The binder covers a largely helical surface of an HTH iclR-type domain-containing protein. Two stretches of the target chain supply nonpolar and aromatic side chains, beside a loop that offers polar groups for hydrogen bonding.

Target sequence: MAEKKYNSSSQERGYRVLLLLAGHEFDGLAPGQLAEALKTNPSNITRDLRVLQEVGLAEPLPTDQRRWRLGPKLIQVATQFQQSLTEIKRRADEVQQRYTRTPS

The starting design is a helical minibinder of 80 residues: SSAEMAFLLALIIFIRYLMELAERADPNDPKQQKLIKKTKELIQDAGKKGAEGLTKEEMKKELEKILAGLAELEEEIDKN

The two are predicted to dock like this:
Amino acid sequence: MAEKKYNSSSQERGYRVLLLLAGHEFDGLAPGQLAEALKTNPSNITRDLRVLQEVGLAEPLPTDQRRWRLGPKLIQVATQFQQSLTEIKRRADEVQQRYTRTPS
Amino acid sequence: SSAEMAFLLALIIFIRYLMELAERADPNDPKQQKLIKKTKELIQDAGKKGAEGLTKEEMKKELEKILAGLAELEEEIDKN
Repeated sequence: MAEKKYNSSSQERGYRVLLLLAGHEFDGLAPGQLAEALKTNPSNITRDLRVLQEVGLAEPLPTDQRRWRLGPKLIQVATQFQQSLTEIKRRADEVQQRYTRTPS
Repeated sequence: SSAEMAFLLALIIFIRYLMELAERADPNDPKQQKLIKKTKELIQDAGKKGAEGLTKEEMKKELEKILAGLAELEEEIDKN
């Protein structure tokens, strides 16, 4: 009998599915490949992928619907986060310049 | 698992950046295309290792490899 970890759950497995899909935006991964990598059965993986698809985090590959990739919502979130960091840096630089400038 | 979420977010940011570089790349330049493939494989490998479990130090090393790959690709694109 394997010991269940405190954080071992279908939610944690779904998170690890997302990690495996990273970088497979054009070729995708099949549920069997995901199941093998996570040492679980394909029905668990299919259920995870369906849940992830419902919230926009994963989707079938357009050119081969049996394969899966990261959903566009994750790419959009990362883009928005990157843009927010750039803006925070720009405003920080602007504030620094305002307080360090000496009028002539 | 906040470290794991940060790692996933970093990988997604790098995917976004690779997509932007790939759009700027010359599809007929074999060196640029090889660098795109290499960097994509680094991201894939990092994701696979992360799914198996990584320490924070191992996560940092994987992210540094990807960043180096992105930098090399961008430098090569900018030469053309």

All structures and binding effects here are computed, and none has been tested by experiment. Each round makes one or more swaps in the current lead, the best design so far. Swaps are always in the binder, and target residues are identified as such.

## Round 1: K40E and A51V

The starting design has no reliably modelled placement on the target, so its contacts are unknown. Would a variant with K40E and A51V, both in helix 2, outcompete it?

Prediction: Plausibly not; they look evenly matched. Reversing one charge and enlarging one small side chain leaves the placement unresolved, and neither swap is kept.

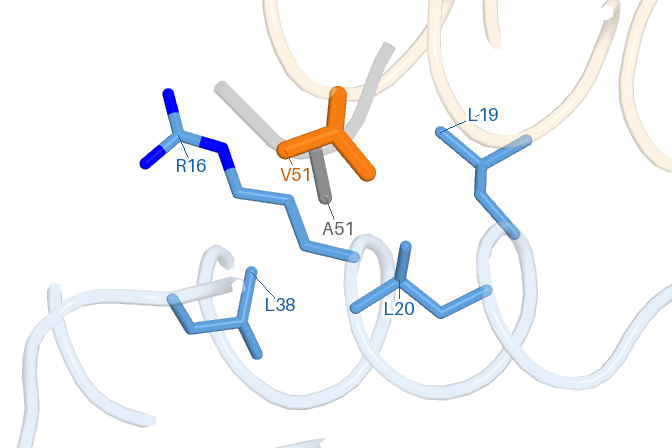
A51V is shown near target R16, L19, L20 and L38, with the old side chain gray, the new one orange and target residues blue. Dashes in these pictures mark polar contacts in a single prediction; the text follows the consensus of the predictions, so the two can differ.

## Round 2: L11V, I15W and R16S

These helix 1 positions also lack known contacts. Would a variant with L11V, I15W and R16S bind the target better or worse than the current lead?

Prediction: Worse than the current lead. The variant shortens a leucine, adds a bulky ring and removes a positive charge, but with its placement still uncertain, the loss has no structural explanation.

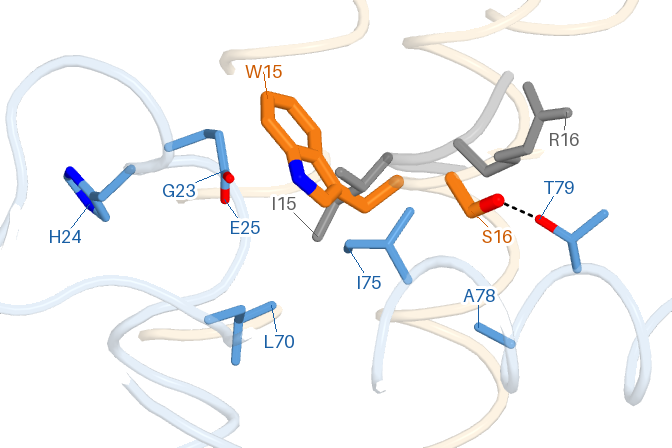
I15W and R16S are shown with target G23, H24, E25, L70, I75, A78 and T79.

## Round 3: I12F

I12F replaces a branched side chain in helix 1, its partners unknown, with a larger aromatic ring. Does it undermine the current lead?

Prediction: Yes, it does. The variant has no dependable placement either, though this lone swap hints that position 12 takes poorly to extra bulk. The starting design stays.

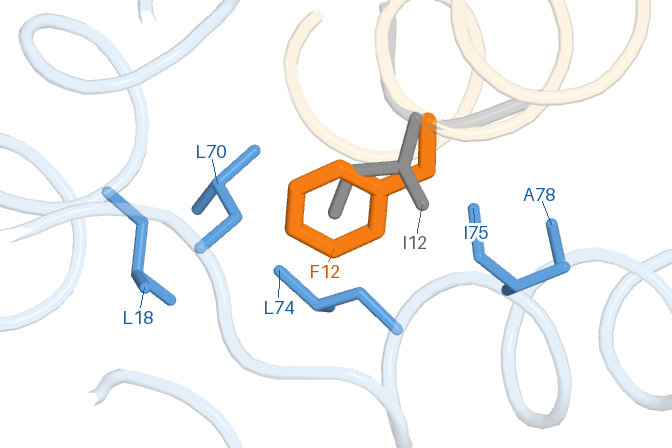
I12F is shown with target L18, L70, L74, I75 and A78.

## Round 4: A10F and K40Q

Neither A10 in helix 1 nor K40 in helix 2 has an established partner. Does a variant with A10F and K40Q hold the target more tightly?

Prediction: Seemingly yes, and it becomes the current lead. The binder now takes a defined position, with F10 against target F81 and L85, and Q40 hydrogen bonded to the backbone of target G23. A ring on a nonpolar patch and an amide at the loop could each provide an anchor, but their contributions cannot be separated.

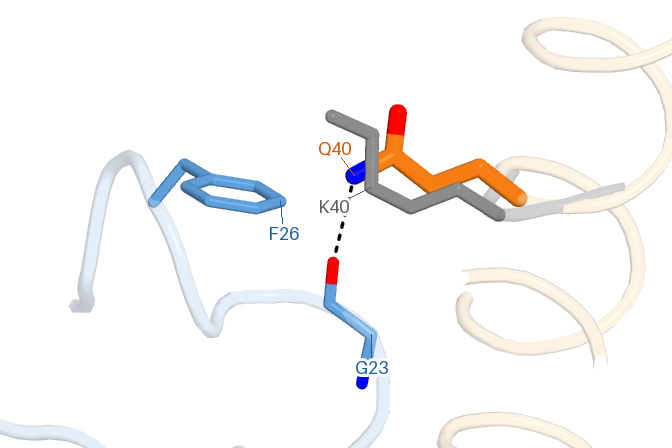
K40Q is shown with target G23 and F26.

## Round 5: E4V and F7M

In helix 1, E4 rests on target Y15 and shares a backbone hydrogen bond with it, while F7 meets target L19. Would a variant with E4V and F7M outcompete the current lead?

Prediction: Plausibly not; the two look level, so the lead stands. V4 loses the hydrogen bond and only grazes target Y15 and L19, while M7 keeps its predecessor's contact. Binder M5 replaces L8 against target Y15, and binder L11 reaches target A22, so gains may offset losses.

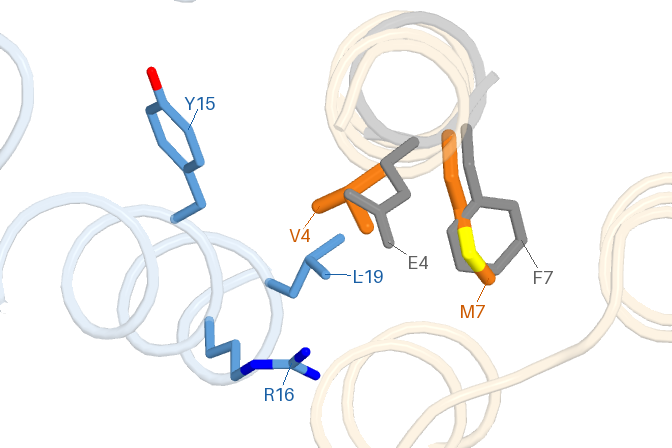
E4V and F7M are shown with target Y15, R16 and L19.

## Round 6: R16L and A51E

Binder R16, in helix 1, touches target T79. A51, in helix 2, lies against target R16 and L20, with a backbone hydrogen bond to that arginine. Would a variant with R16L and A51E bind better or worse?

Prediction: Far worse, and the binder no longer has a credible placement. Glutamate might seem suited to a neighboring arginine, but its size and charge may be costly beside target L20. R16L could also contribute.

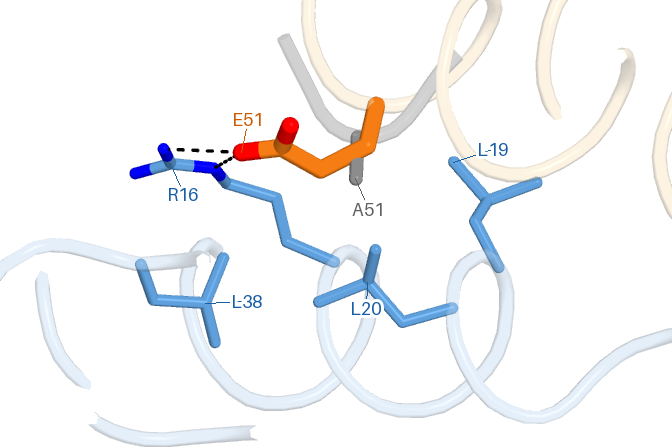
A51E is shown with target R16, L19, L20 and L38.

## Round 7: F14Y

F14, in helix 1, makes no consistent contact with the target. Does adding a hydroxyl through F14Y undermine what the current lead does well?

Prediction: No, it builds on it, and the swap is kept. Y14 has no regular partner on the target either, so the contacts do not explain the gain.

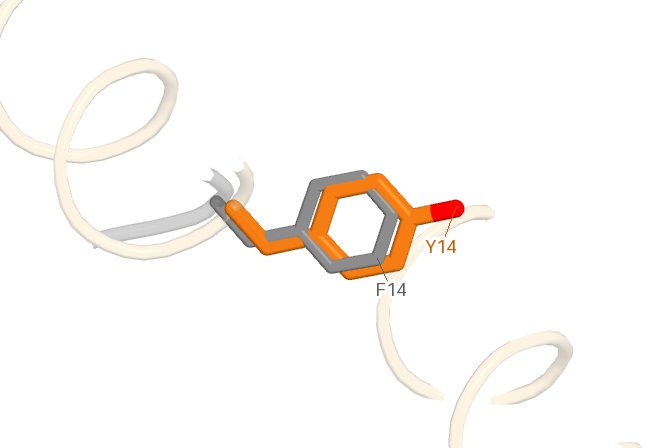
F14Y is shown with no target residue close enough to draw.

## Round 8: I43D

I43, in helix 2, sits against A22 of the target loop. Does the I43D variant hold on more tightly?

Prediction: Seemingly not; its grip loosens greatly. Its position on the target becomes uncertain. Aspartate probably pays a steep price for shedding water at a nonpolar contact, where alanine offers nothing to balance its charge.

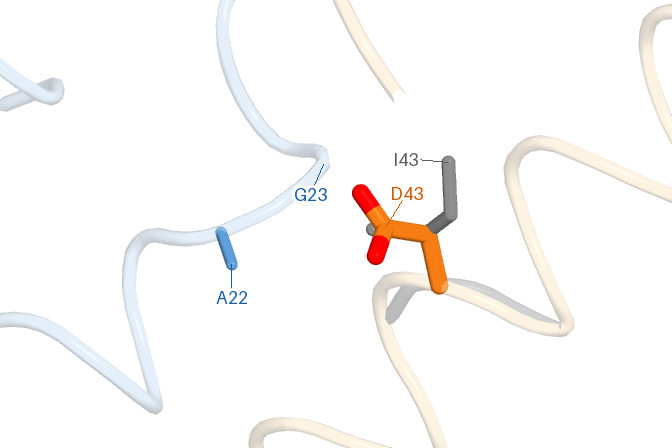
I43D is laid onto the earlier design's pose, beside target A22 and G23.

## Round 9: E4F and A51M

E4 has its contact and backbone hydrogen bond with target Y15, and A51 nestles against target R16 and L20. Would a variant with E4F and A51M outcompete the current lead?

Prediction: No, plausibly it would lose by a wide margin. F4 touches target Y15 and L19 but lacks the hydrogen bond. M51 keeps both neighbors, makes a backbone hydrogen bond to target R16 and reaches target A37 and L38. The wider contacts do not explain the loss, though either larger side chain might disturb how the helices sit.

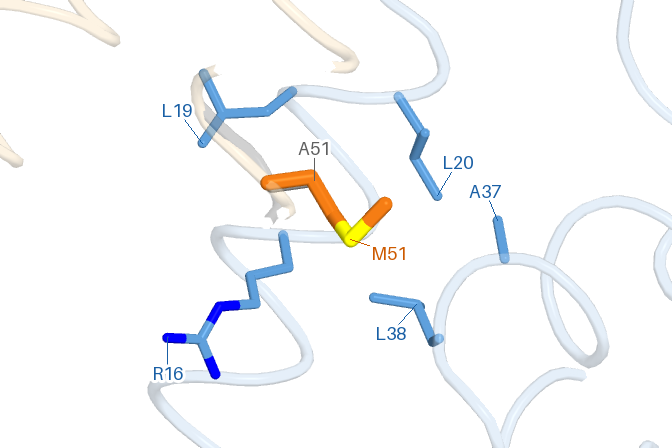
A51M is shown with target R16, L19, L20, A37 and L38.

## Round 10: L9M and Q44E

L9, in helix 1, just brushes target V77. Q44, in helix 2, lies against target G23 and H24 and hydrogen bonds to the glycine's backbone. Would a variant with L9M and Q44E bind better or worse?

Prediction: Worse than the current lead. M9 meets target F81, while E44 touches and hydrogen bonds to target H24 but leaves target G23. Charged glutamate lacks glutamine's side-chain hydrogen bond donor, which may matter at this loop, although the effect of L9M is not isolated.

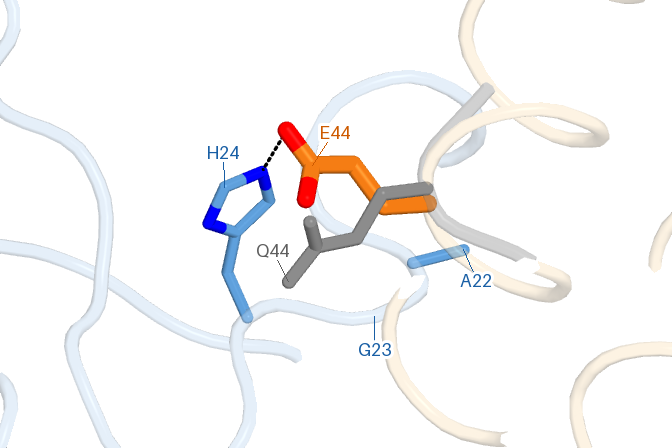
Q44E is shown with target A22, G23 and H24.

## Round 11: F7M and I12F

In helix 1, F7 rests on target L19, and I12 fits among target L70, L74, I75 and A78. Do F7M and I12F undermine the current lead?

Prediction: Yes, they weaken it. M7 still meets target L19, but F12 retains only target L74 and A78. Binder R16 loses target I75, while binder E4 gains a salt bridge to target R16. Since I12F also lost alone in round 3, a poorly fitting ring is the likelier cause.

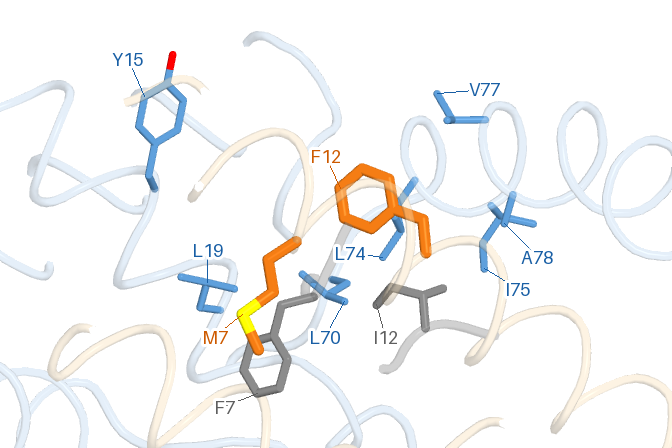
I12F and F7M are shown with target Y15, L19, L70, L74, I75, V77 and A78.

## Round 12: I12A and R16M

I12 contacts target L70, L74, I75 and A78, and binder R16, a helical turn away, touches target I75. Does a variant with I12A and R16M hold on more tightly?

Prediction: Seemingly yes, and both swaps carry forward. A12 touches only target L74, which binder L8 now also reaches, and M16 lies against target I75 and T79. Alanine may let the helix settle while methionine offers an uncharged, flexible contact, but neither swap is tested alone.

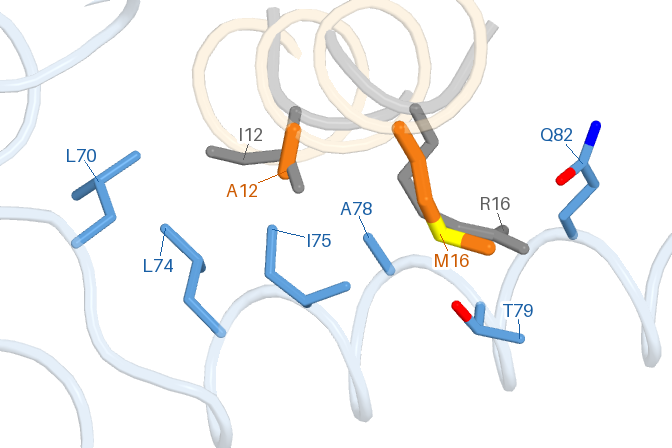
I12A and R16M are shown with target L70, L74, I75, A78, T79 and Q82.

## Round 13: Y17Q

Y17, in helix 1, has no lasting contact with the target. Would Y17Q, exchanging its ring for a polar amide, outcompete the current lead?

Prediction: Yes, plausibly it would, and it takes over as lead. Q17 likewise lacks a consistent target partner, leaving the improvement unexplained by contacts.

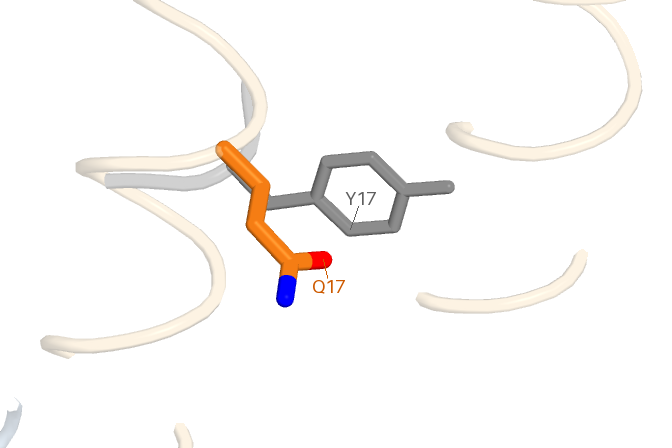
Y17Q is shown with no target residue near enough to appear.

## Round 14: I13S, I15G and K79A

In helix 1, I13 touches target A78 and Q82, and I15 touches target A22 and E25. Binder K79, in helix 3, has no regular target contact. Would a variant with I13S, I15G and K79A bind better or worse?

Prediction: Better, and all three are kept. S13 retains both neighbors and adds a hydrogen bond to target Q82. G15 only skims target E25, and A79 remains unengaged. Binder F10 gains target Q82 and binder L11 gains target A22, suggesting that smaller side chains allow a closer fit, though no single swap can take the credit.

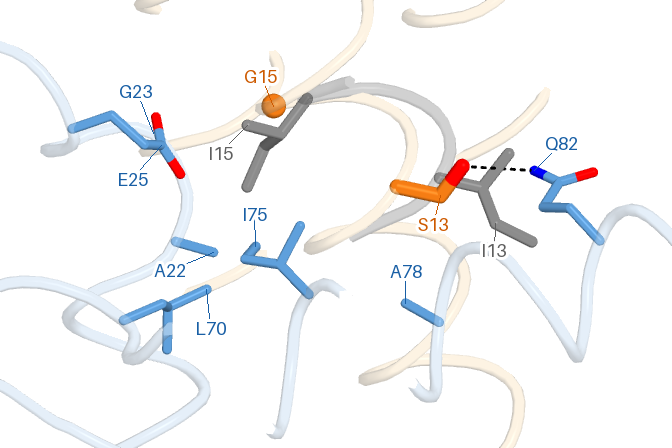
I13S and I15G are shown with target A22, G23, E25, L70, I75, A78 and Q82.

## Round 15: L11M

L11, in helix 1, leans on target A22. Does L11M undermine what the current lead does well?

Prediction: No, it keeps pace, and the lead retains leucine. M11 makes the same contact, so either nonpolar side chain seems adequate here.

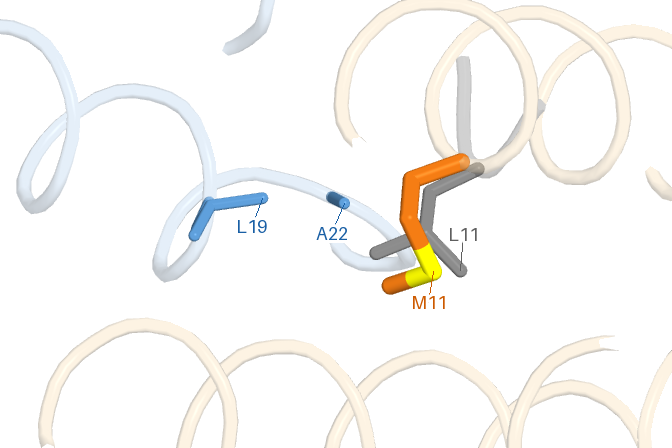
L11M is shown with target L19 and A22.

## Round 16: F10A and S13I

F10 covers target F81, Q82 and L85, while S13 touches target A78 and Q82 and hydrogen bonds to the latter. Does restoring the starting residues, through F10A and S13I, tighten the hold?

Prediction: Seemingly not; the grip loosens. A10 no longer reliably reaches the target, and I13 keeps its neighbors without the hydrogen bond. Losing the ring, the hydroxyl or both could account for the decline.

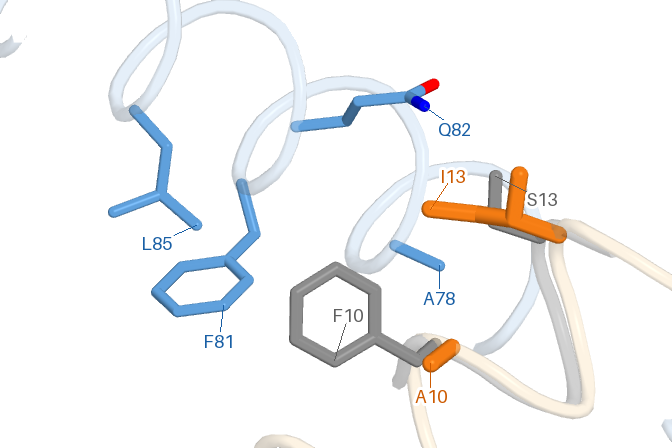
S13I and F10A are shown with target A78, F81, Q82 and L85.

## Round 17: L8Q and F10W

In helix 1, L8 sits among target Y15, L18, L19 and L74, and F10 meets target F81, Q82 and L85. Would a variant with L8Q and F10W outcompete the current lead?

Prediction: No, plausibly it would lose heavily. Q8 keeps only target L18 and L19, and W10 only target Q82. A polar amide probably suits the greasy cluster poorly, and tryptophan may be too large to lie as phenylalanine does.

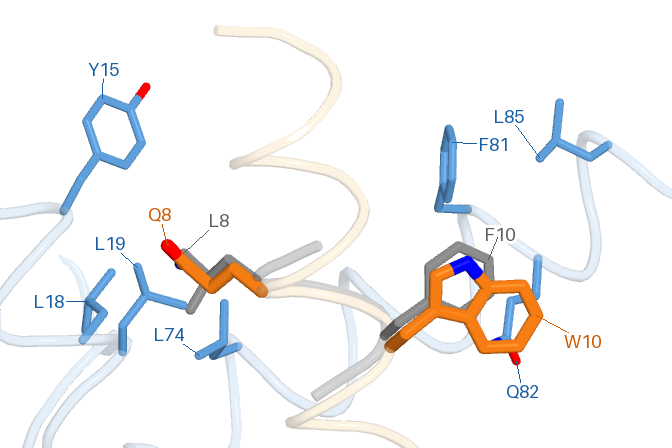
L8Q and F10W are shown with target Y15, L18, L19, L74, F81, Q82 and L85.

## Round 18: G47F

G47, in helix 2, makes glancing contact with target L19 and L20. Would the G47F variant bind better or worse?

Prediction: Far worse than the current lead. The variant cannot be placed with confidence. Glycine probably lets the helix pass close to the target, leaving too little room for a ring even among nonpolar neighbors.

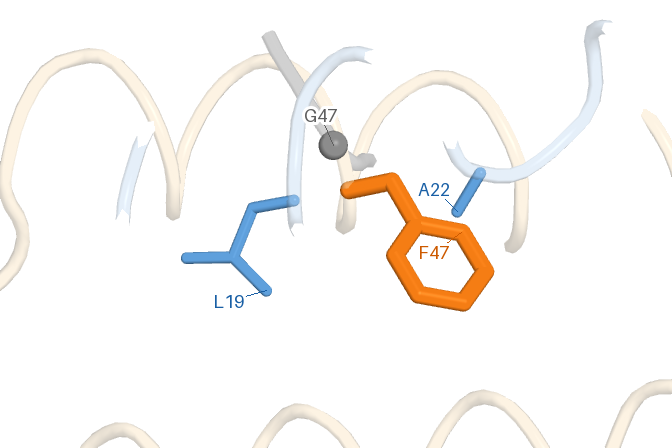
G47F is shown with target L19 and A22.

## Which design comes out ahead?

The round 14 design is the overall best, predicted to bind far better than the start and with a confidently modelled interface. It carries A10F, I12A, I13S, F14Y, I15G, R16M, Y17Q, K40Q and K79A.

Final sequence: SSAEMAFLLFLASYGMQLMELAERADPNDPKQQKLIKKTQELIQDAGKKGAEGLTKEEMKKELEKILAGLAELEEEIDAN

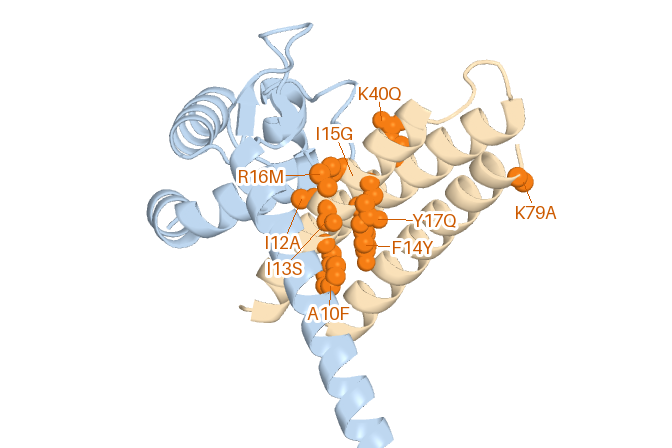
The final complex shows the target in pale blue and the binder in pale orange, with side chains that differ from the start as orange spheres.

## What does this target want from a binder?

The predictions favor a mostly nonpolar face on helix 1. L8 sits among target Y15, L18, L19 and L74, L9 meets target V77, A78 and F81, and F10 covers target F81, Q82 and L85. F7, L11 and M16 extend this face to target L19, A22 and I75 respectively, and methionine appears tolerated at 7 and 11. Between these larger residues, the favored combinations have small ones: alanine at 12, glycine at 15, and a serine at 13 that hydrogen bonds to target Q82. E4 holds the start of the helix against target Y15.

On helix 2, the predictions favor glutamines at 40 and 44 for the backbone of target G23, nonpolar isoleucine at 43 against target A22, and little bulk at 47 and 51 near target L20. Tyrosine at 14 and glutamine at 17, back on helix 1, each help for reasons the contacts do not reveal.

The clearest things to avoid, each tested alone, are aspartate at 43 and phenylalanine at 12 or 47. Combined swaps argue less directly against glutamine at 8, alanine or tryptophan at 10, glutamate at 44 and long side chains at 51. On this surface, a side chain that touches more of the target does not necessarily improve predicted binding.